Nanobody replacements against an ABM domain-containing protein

The target was an ABM domain-containing protein from Pseudomonas furukawaii.

Target sequence: MARFRVRAEYLEELLLLLAELAERSRQEPGCLEYGYYQSVDDPLAFSSFESWRTPADEVAHWQATHVRQALVRVAPMLHAAPEIVRAARIA

Starting nanobody, numbered sequentially along the chain: EVQLVESGGGLVQAGGSLRLSCVASGIILRSSLQAWYRQPPGNERDWVATIVGDYINIADSVKGRFTVSRDNAKNTLYLQMNSLEPEDTATYYCWDGFHRIWGQGTLVTVSS

Modelled complex:
């Protein structure tokens, strides 16, 4: 899961990048769910939700070329460093 | 204990160079993502550069003057700053995204 806030001048570009990243990520082995969500209260605030079959599949995602390229592309668009949280499902 | 420690800041004249170091302990930098941020006096932190694996992006305002690199054997991140200008004056921070940790910062002052 990630939380991030985009600089206003990059909003349209970020939306296109996130759509492409989500589409490619859903095709990865072990991807169960993958989505980006725009806050209804702050249109510049975003969250991700991702679910992976195994921890190894999640590690492979973070090492994938398309993910690493997206991470460096998105860096100038964000207001601050993103918050990245990794969690296990309990319910 | 996971820790990032910056060093290499100081006072330098415009046109000069500095190399900042960020030494990591308790984590392996190669398997994560890192960035440099800077905070000018009285302003918010600004993104400077990001490195993840072999991929690098550098802020347009410093592109061609700053380079980022990582020495995996020393588990150390570097920021090479050339052709420094007074507007580069800031506290520089290294950040590791997967471990969600910041260094303490190192001050760079560029005099005219």
């Amino acid at each position: 899961m990630a939380r991030f806030r985009v600089r206003a001048e990059y909003l349209e570009e970020l939306l296109l990048l996130l759509a492409e990243l989500a589409e490619r990520s859903r095709q990865e082995p072990g991807c169960l769910e993958y989505g980006y969500y725009q806050s209804v209260d702050d249109p510049l605030a975003f969250s991700s939700f991702e679910s992976w079959r195994t921890p190894a599949d999640e590690v492979a995602h973070w090492q994938a070329t398309h993910v690493r390229q997206a991470l460096v592309r998105v860096a100038p668009m964000l207001h601050a460093a993103p918050e990245i949280v990794r969690a296990a499902r309990i319910a | 204990e996971v820790q990032l420690v910056e060093s290499g800041g100081g006072l330098v004249q415009a046109g000069g160079s500095l190399r900042l170091s960020c030494v990591a302990s308790g984590i392996i930098l190669r398997s994560s993502l890192q960035a440099w941020y800077r905070q000018p006096p009285g302003n918010e932190r600004d993104w400077v550069a990001t490195i993840v694996g072999d991929y690098i992006n550098i802020a347009d305002s410093v592109k061609g003057r700053f380079t980022v690199s990582r020495d995996n054997a020393k588990n150390t991140l570097y920021l090479q700053m050339n052709s420094l200008e007074p507007e580069d004056t800031a506290t520089y921070y290294c950040w590791d995204g997967f471990h969600r940790i910041w260094g303490q910062g190192t001050l760079v002052t560029v005099s005219s």

Every structure and every verdict on binding here came from prediction, not measurement.

1. The first mutant combined R30E in CDR1 with F98I in CDR3. R30 had grazed target R68, while F98 had packed against target W62 and I84. This variant was predicted to bind far worse and had no reliable pose. Reversing a charge or losing an aromatic ring could have been responsible.

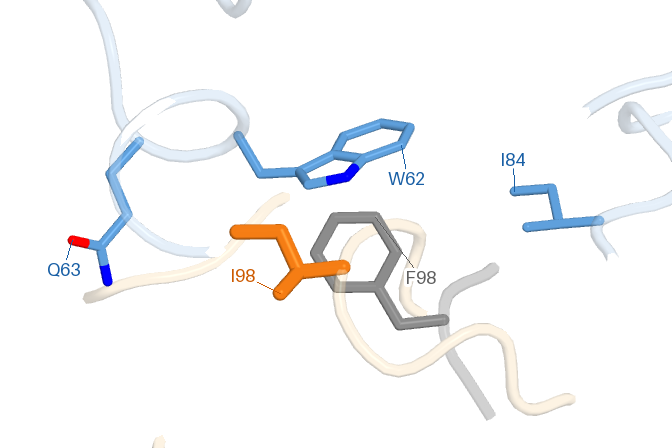
F98I near target W62, Q63 and I84, with the old side chain gray, the new one orange and target residues blue. In every panel, a dashed line is a polar contact in that particular model; some don't hold up in repeat predictions, and the text doesn't count them.

2. S31L put leucine at a CDR1 position that had no consistent contact with the target. It seemed to diminish predicted affinity sharply. No convincing complex emerged, and the contacts did not explain why.

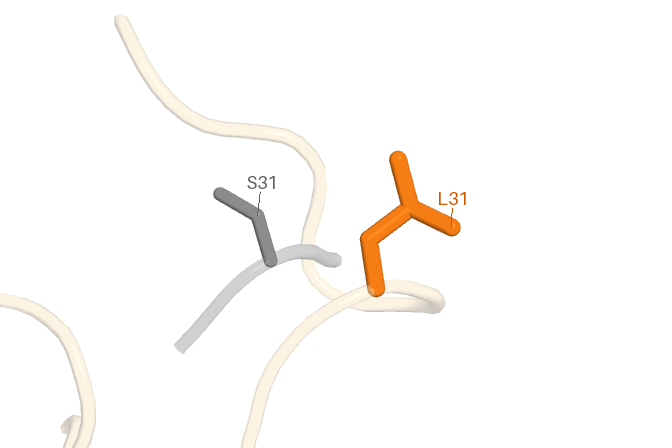
S31L, with no target residue close enough to be drawn.

3. F98R exchanged the CDR3 ring lying against target W62 and I84 for a positively charged side chain. The predicted affinity fell far below the running best, still the starting design. The binder had no dependable placement, so arginine apparently could not stand in for the ring in these surroundings.

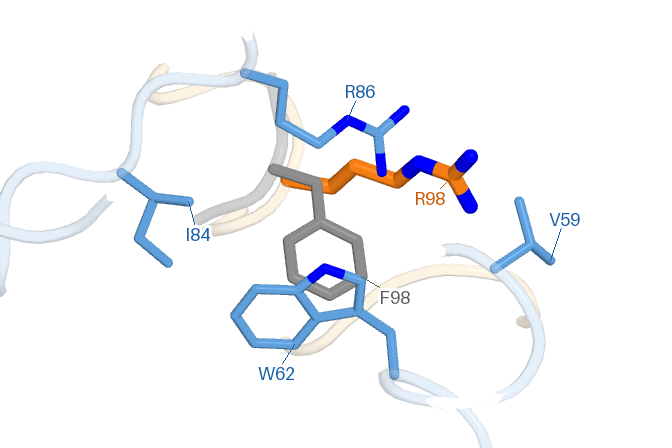
F98R laid onto the earlier design's pose, near target V59, W62, I84 and R86.

4. R100S shortened a CDR3 residue that had only brushed target I84 and V85. The prediction: a better binder, and the new running best. Serine packed against target I84 and hydrogen-bonded to its backbone, suggesting that a small polar residue suited this strand. Elsewhere, binder L33 met target W62, and the R30 backbone and Y55 gained hydrogen bonds to target R68 and Q69 respectively, although binder V52 left target L71.

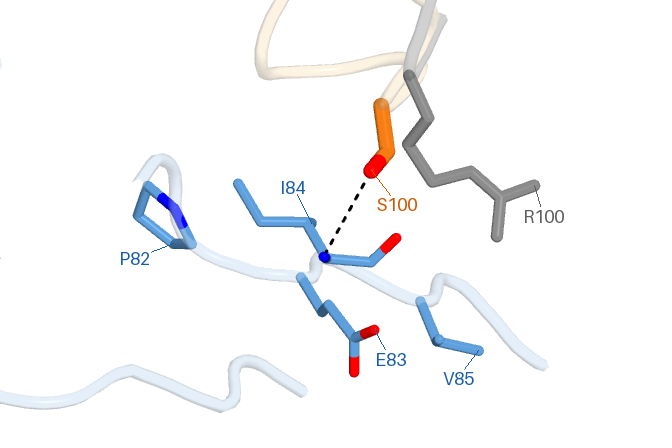
R100S beside target P82, E83, I84 and V85.

5. Next came L33E in CDR1 with G97Q in CDR3. L33 had rested on target W62 and L71, and G97 had skimmed target W62 and I84. The binder ended up with much weaker predicted binding. Both new residues packed against those same partners, but binder S100 lost its hydrogen bond, and N57 and W95 lost packing. A charge in a hydrophobic patch, or crowding where glycine had been, may have disturbed the fit.

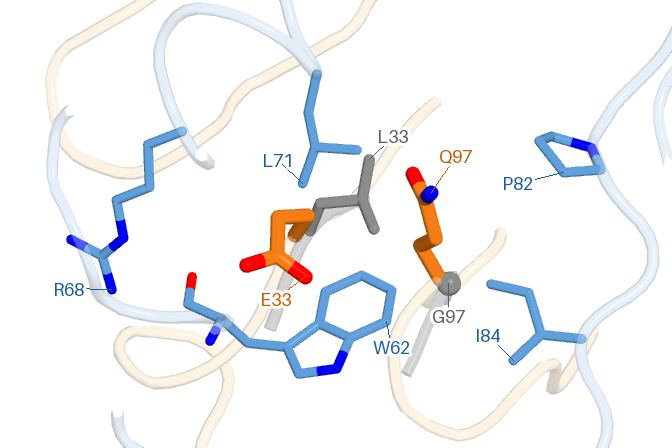
L33E and G97Q among target W62, R68, L71, P82 and I84.

6. F98S removed the CDR3 ring, which by now lay against target W62 and R86. The variant was expected to bind worse. Serine hardly reached either residue, and binder Y55 lost its hydrogen bond to target Q69. The position probably needed a side chain large enough to cover the tryptophan.

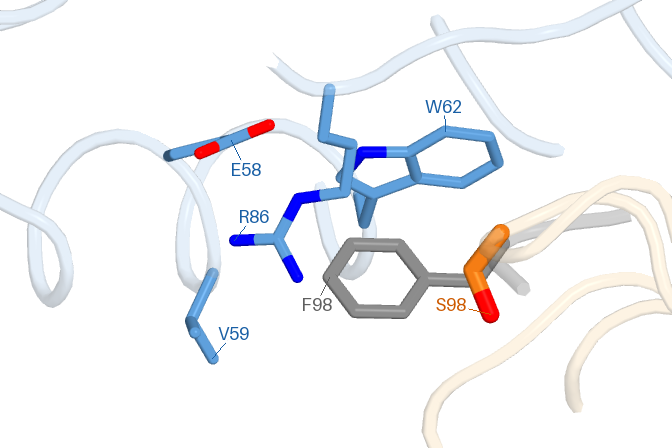
F98S near target E58, V59, W62 and R86.

7. This mutant joined T50A and Y55W in CDR2 with G97F in CDR3. T50 had packed on target V72 and A75. Y55 had lain along target R68, Q69 and V72, hydrogen-bonding to Q69, and G97 had made glancing contact with target W62 and I84. The trio seemed to cut predicted affinity steeply. No credible pose remained, perhaps because the two larger rings lacked room.

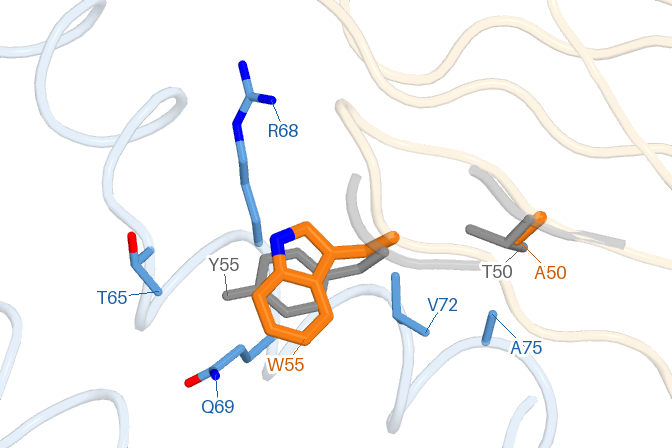
Y55W and T50A near target T65, R68, Q69, V72 and A75.

8. I56F and N57F placed neighboring rings in CDR2. I56 had scarcely met target V72, whereas N57 had packed against it and hydrogen-bonded to its backbone. The computed affinity showed a large decline from the running best, with no trustworthy pose. Phenylalanine's side chain could not supply that hydrogen bond, though added bulk at either position might also have mattered.

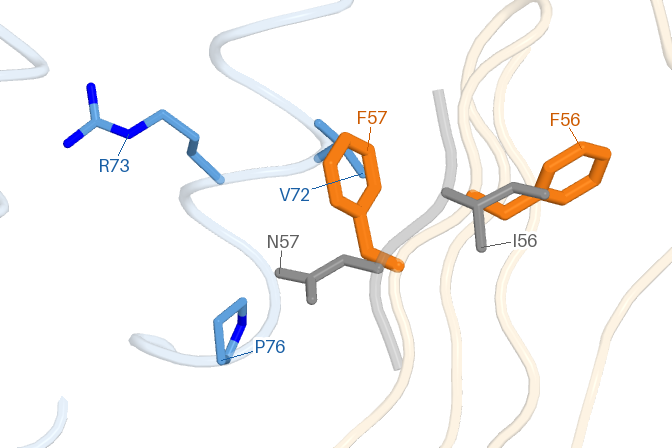
N57F and I56F laid onto the earlier design's pose, near target V72, R73 and P76.

9. L33A in CDR1 was paired with F98R in CDR3. L33 had contacted target W62 and L71, and F98 target W62 and R86. The modelled result: a better binder, and both replacements were carried forward. A33 kept only the W62 contact, while binder V52 regained target L71. R98 packed on target W62 and R86, formed a salt bridge with target E58, and hydrogen-bonded through its backbone to R86, despite their like charges. Since F98R alone had fared badly, its value probably depended on A33, S100 or both.

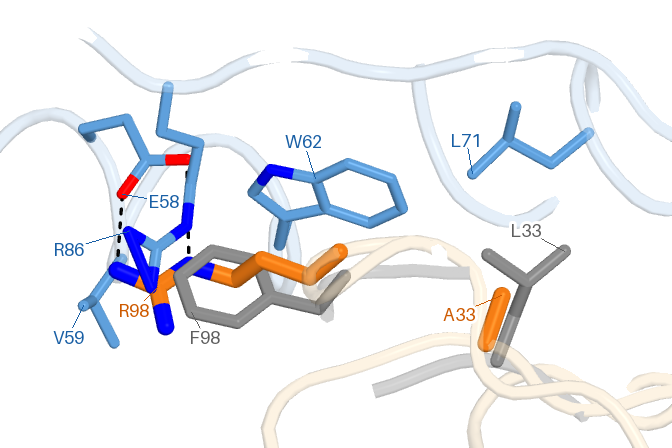
F98R and L33A among target E58, V59, W62, L71 and R86.

10. A33G in CDR1 came with Y55P in CDR2. A33 had packed on target W62, and Y55 had spanned target R68, Q69 and V72. Here the binder ended up binding worse in the prediction. Glycine barely reached W62, proline lost Q69, and the backbone hydrogen bonds of binder R30 and R98 disappeared. Loosening one loop while constraining another may have shifted the interface.

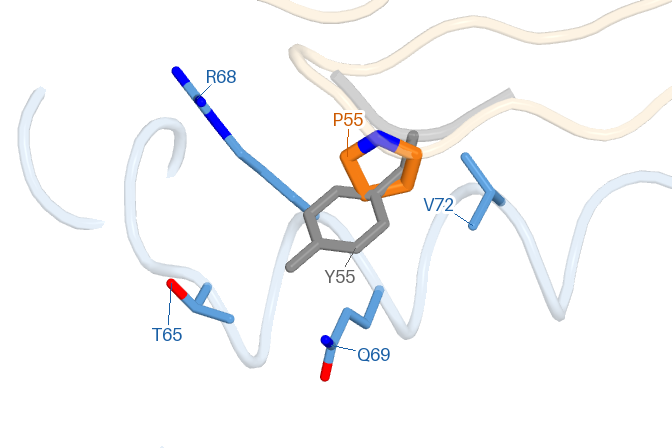
Y55P beside target T65, R68, Q69 and V72.

11. S31T added a methyl group to a CDR1 residue that now lightly touched target V59, W62 and Q63. The variant was predicted to bind about equally and was not kept. Threonine settled against V59 and Q63, but that extra packing apparently counted for little.

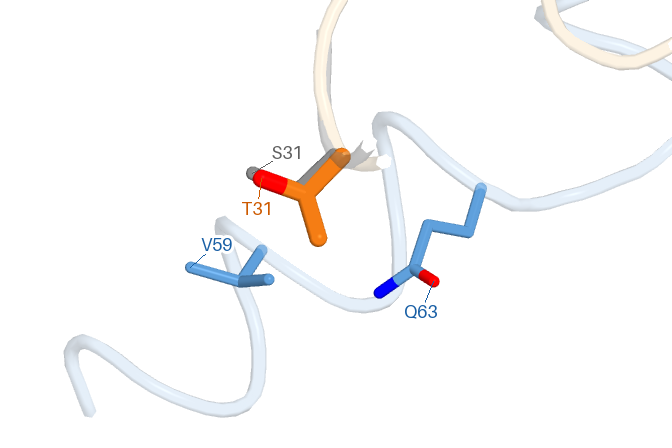
S31T beside target V59 and Q63.

12. Y55F removed the hydroxyl from the CDR2 tyrosine that packed along target R68, Q69 and V72 and hydrogen-bonded to Q69. It seemed to leave predicted affinity intact, and tyrosine stayed. Phenylalanine retained the packing and added target T65, suggesting that the hydrogen bond was dispensable.

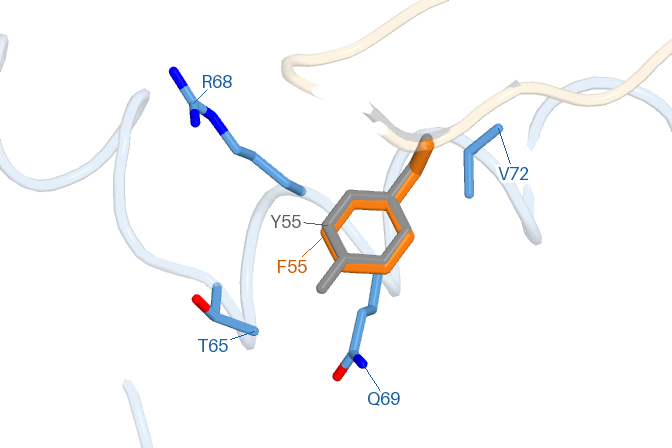
Y55F against target T65, R68, Q69 and V72.

13. R30E and S31L in CDR1 were combined with V52A in CDR2. The R30 backbone had hydrogen-bonded to target R68, S31 had brushed target V59, W62 and Q63, and V52 had packed on target R68 and L71. The predicted affinity improved on the running best, and all three were kept. L31 packed on target V59, A52 retained R68, and E30 only grazed Q63 and R68. Binder Y55 gained target T65, while T50 lost target A75. Leucine's hydrophobic contact or the removal of a positive charge near R68 may have helped, but no replacement could be credited alone. S31L by itself had done poorly in the starting design, so context evidently mattered.

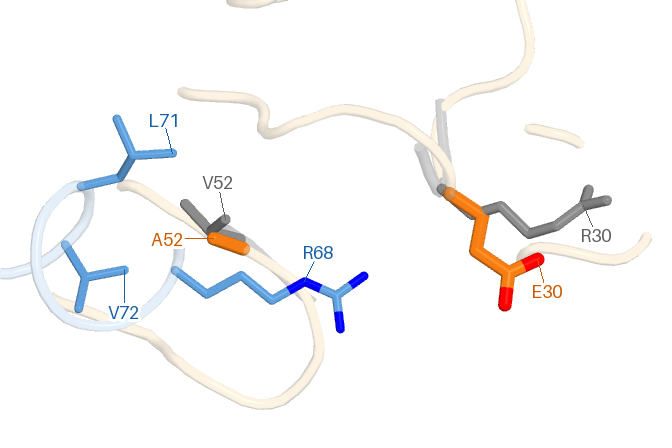
V52A and R30E near target R68, L71 and V72.

14. Y55E in CDR2 accompanied R98F in CDR3. Y55 had covered target T65, R68, Q69 and V72, and R98 had contacted target E58, W62 and R86. The prediction: no real change in binding, so neither was adopted. E55 lost T65 and the hydrogen bond to Q69. F98 gave up the salt bridge but kept the packing and backbone bond and added target V59. The salt bridge thus looked optional, although the two replacements might have offset each other.

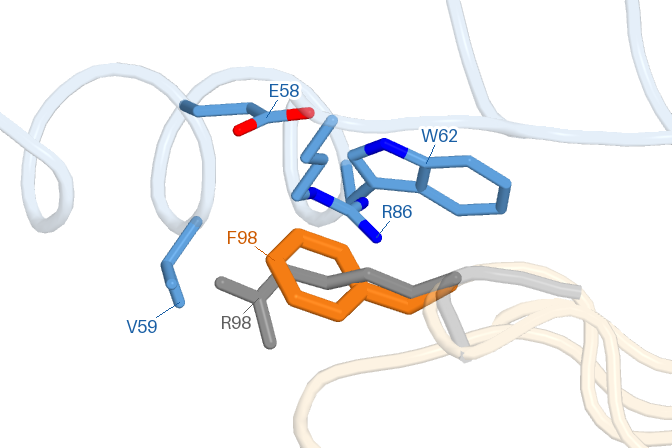
R98F among target E58, V59, W62 and R86.

15. S32M and A33R in CDR1 were tried with W95T in CDR3. S32 and A33 had lightly touched target W62, A33 also L71, and W95 had packed on target A81 and P82. The binder ended up far weaker in the model, without a settled pose. Crowding near W62 and loss of the ring over the target loop were both plausible causes.

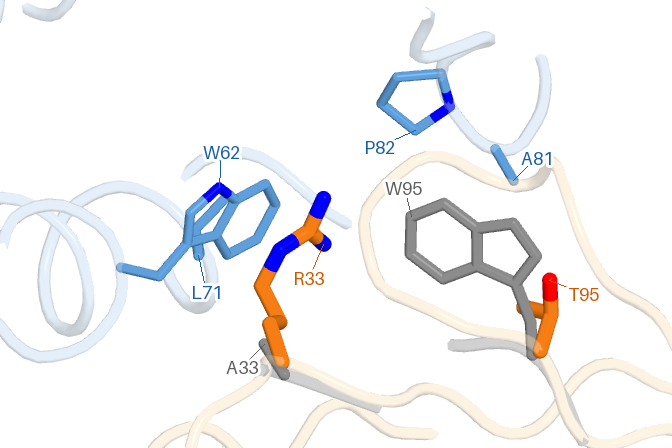
A33R and W95T laid onto the earlier design's pose, near target W62, L71, A81 and P82.

16. S32P, Y55L and S100T altered one residue in each CDR. S32 had grazed target W62, Y55 had lain along the target helix from T65 to V72, and S100 had hydrogen-bonded to the backbone of target I84. The variant was predicted to bind much worse. P32 packed on target W62 and L71, L55 lost T65 and the Q69 bond, and T100 kept its bond while packing on target E83. Binder L31 left target V59, and R98 lost its backbone bond. Proline may have distorted CDR1, though its effect was not isolated.

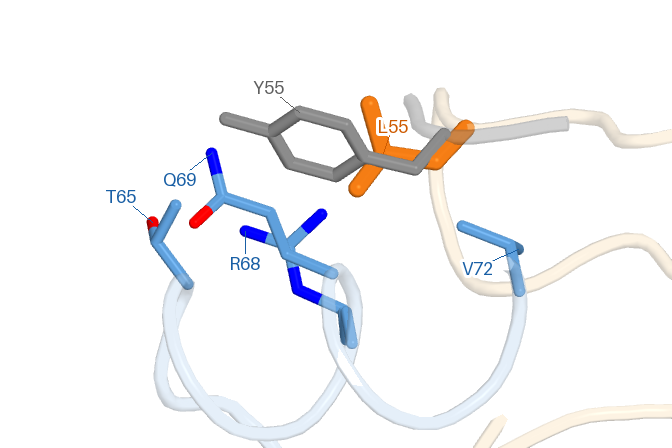
Y55L beside target T65, R68, Q69 and V72.

17. A52D, G53D and Y55H all fell in CDR2. A52 had packed on target R68, G53 had skimmed it, and Y55 had covered it along with T65, Q69 and V72. Together they seemed to diminish modelled affinity greatly, leaving no reliable pose. Aspartates might have been expected to suit an arginine, but burying them or losing glycine's flexibility may have cost more.

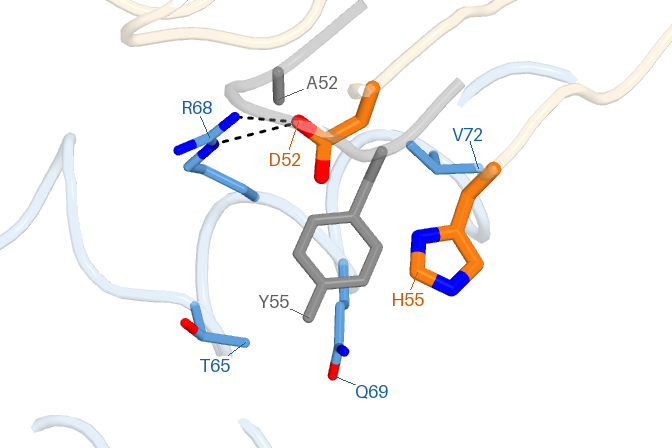
Y55H and A52D near target T65, R68, Q69 and V72.

18. L31F, G53W and H99D again changed each CDR. L31 had packed on target V59, while G53 and H99 had barely reached target R68 and R86 respectively. The predicted affinity declined from the running best. F31 kept V59, W53 packed on R68, D99 formed a salt bridge with R86, and the backbone of binder E30 bonded to target Q63. These added contacts did not explain the decline.

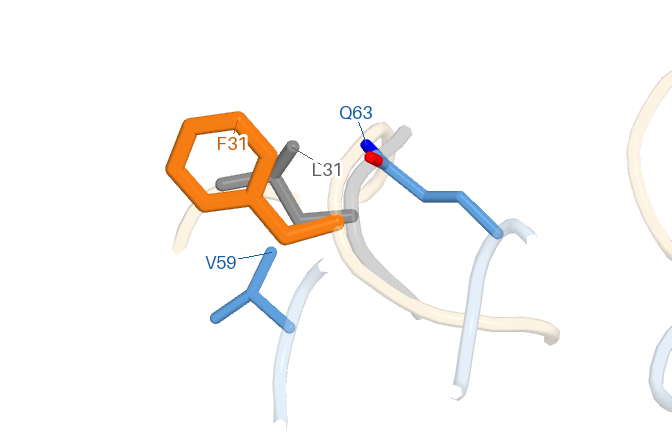
L31F near target V59 and Q63.

The best design overall was mutant 13, carrying R30E, S31L, L33A, V52A, F98R and R100S. It had a confidently modelled interface and was predicted to bind far better than the start.

Final sequence: EVQLVESGGGLVQAGGSLRLSCVASGIILELSAQAWYRQPPGNERDWVATIAGDYINIADSVKGRFTVSRDNAKNTLYLQMNSLEPEDTATYYCWDGRHSIWGQGTLVTVSS

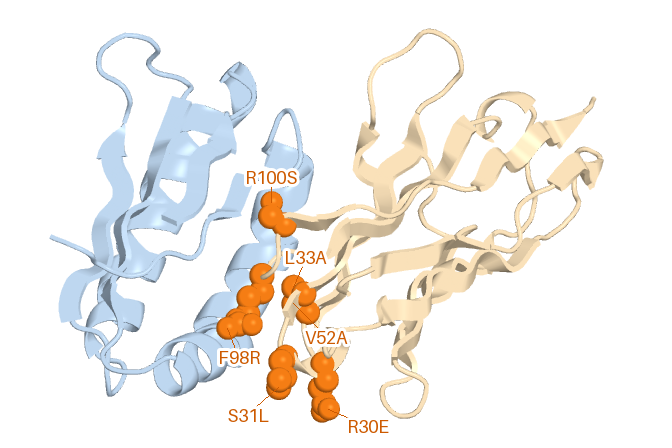
The final complex, with the target pale blue, the binder pale orange and side chains that differ from the start as orange spheres.

The predictions favored a binder that covered the target's helical face and reached the backbone of the adjoining loop and strand. Binder Y37, W47, W95 and W102 provided an aromatic surface for target A75, P76, A81 and P82, though none was tested alone. Y37, N57 and S100 hydrogen-bonded to the backbone of target A81, V72 and I84 respectively, and the small polar residue at 100 was the only gain isolated by a single replacement.

Binder position 98 favored a large side chain against target W62, either phenylalanine or, in the right surroundings, arginine reaching E58. Position 55 accepted tyrosine or phenylalanine along the helix, and glutamate in one combination. The best design also had small residues at 33 and 52, and leucine at 31 against target V59. The predictions disfavored serine at 98 and combinations that put charge at 33 or 52, bulk at 53, 56, 57 or 97, or proline at 32 or 55.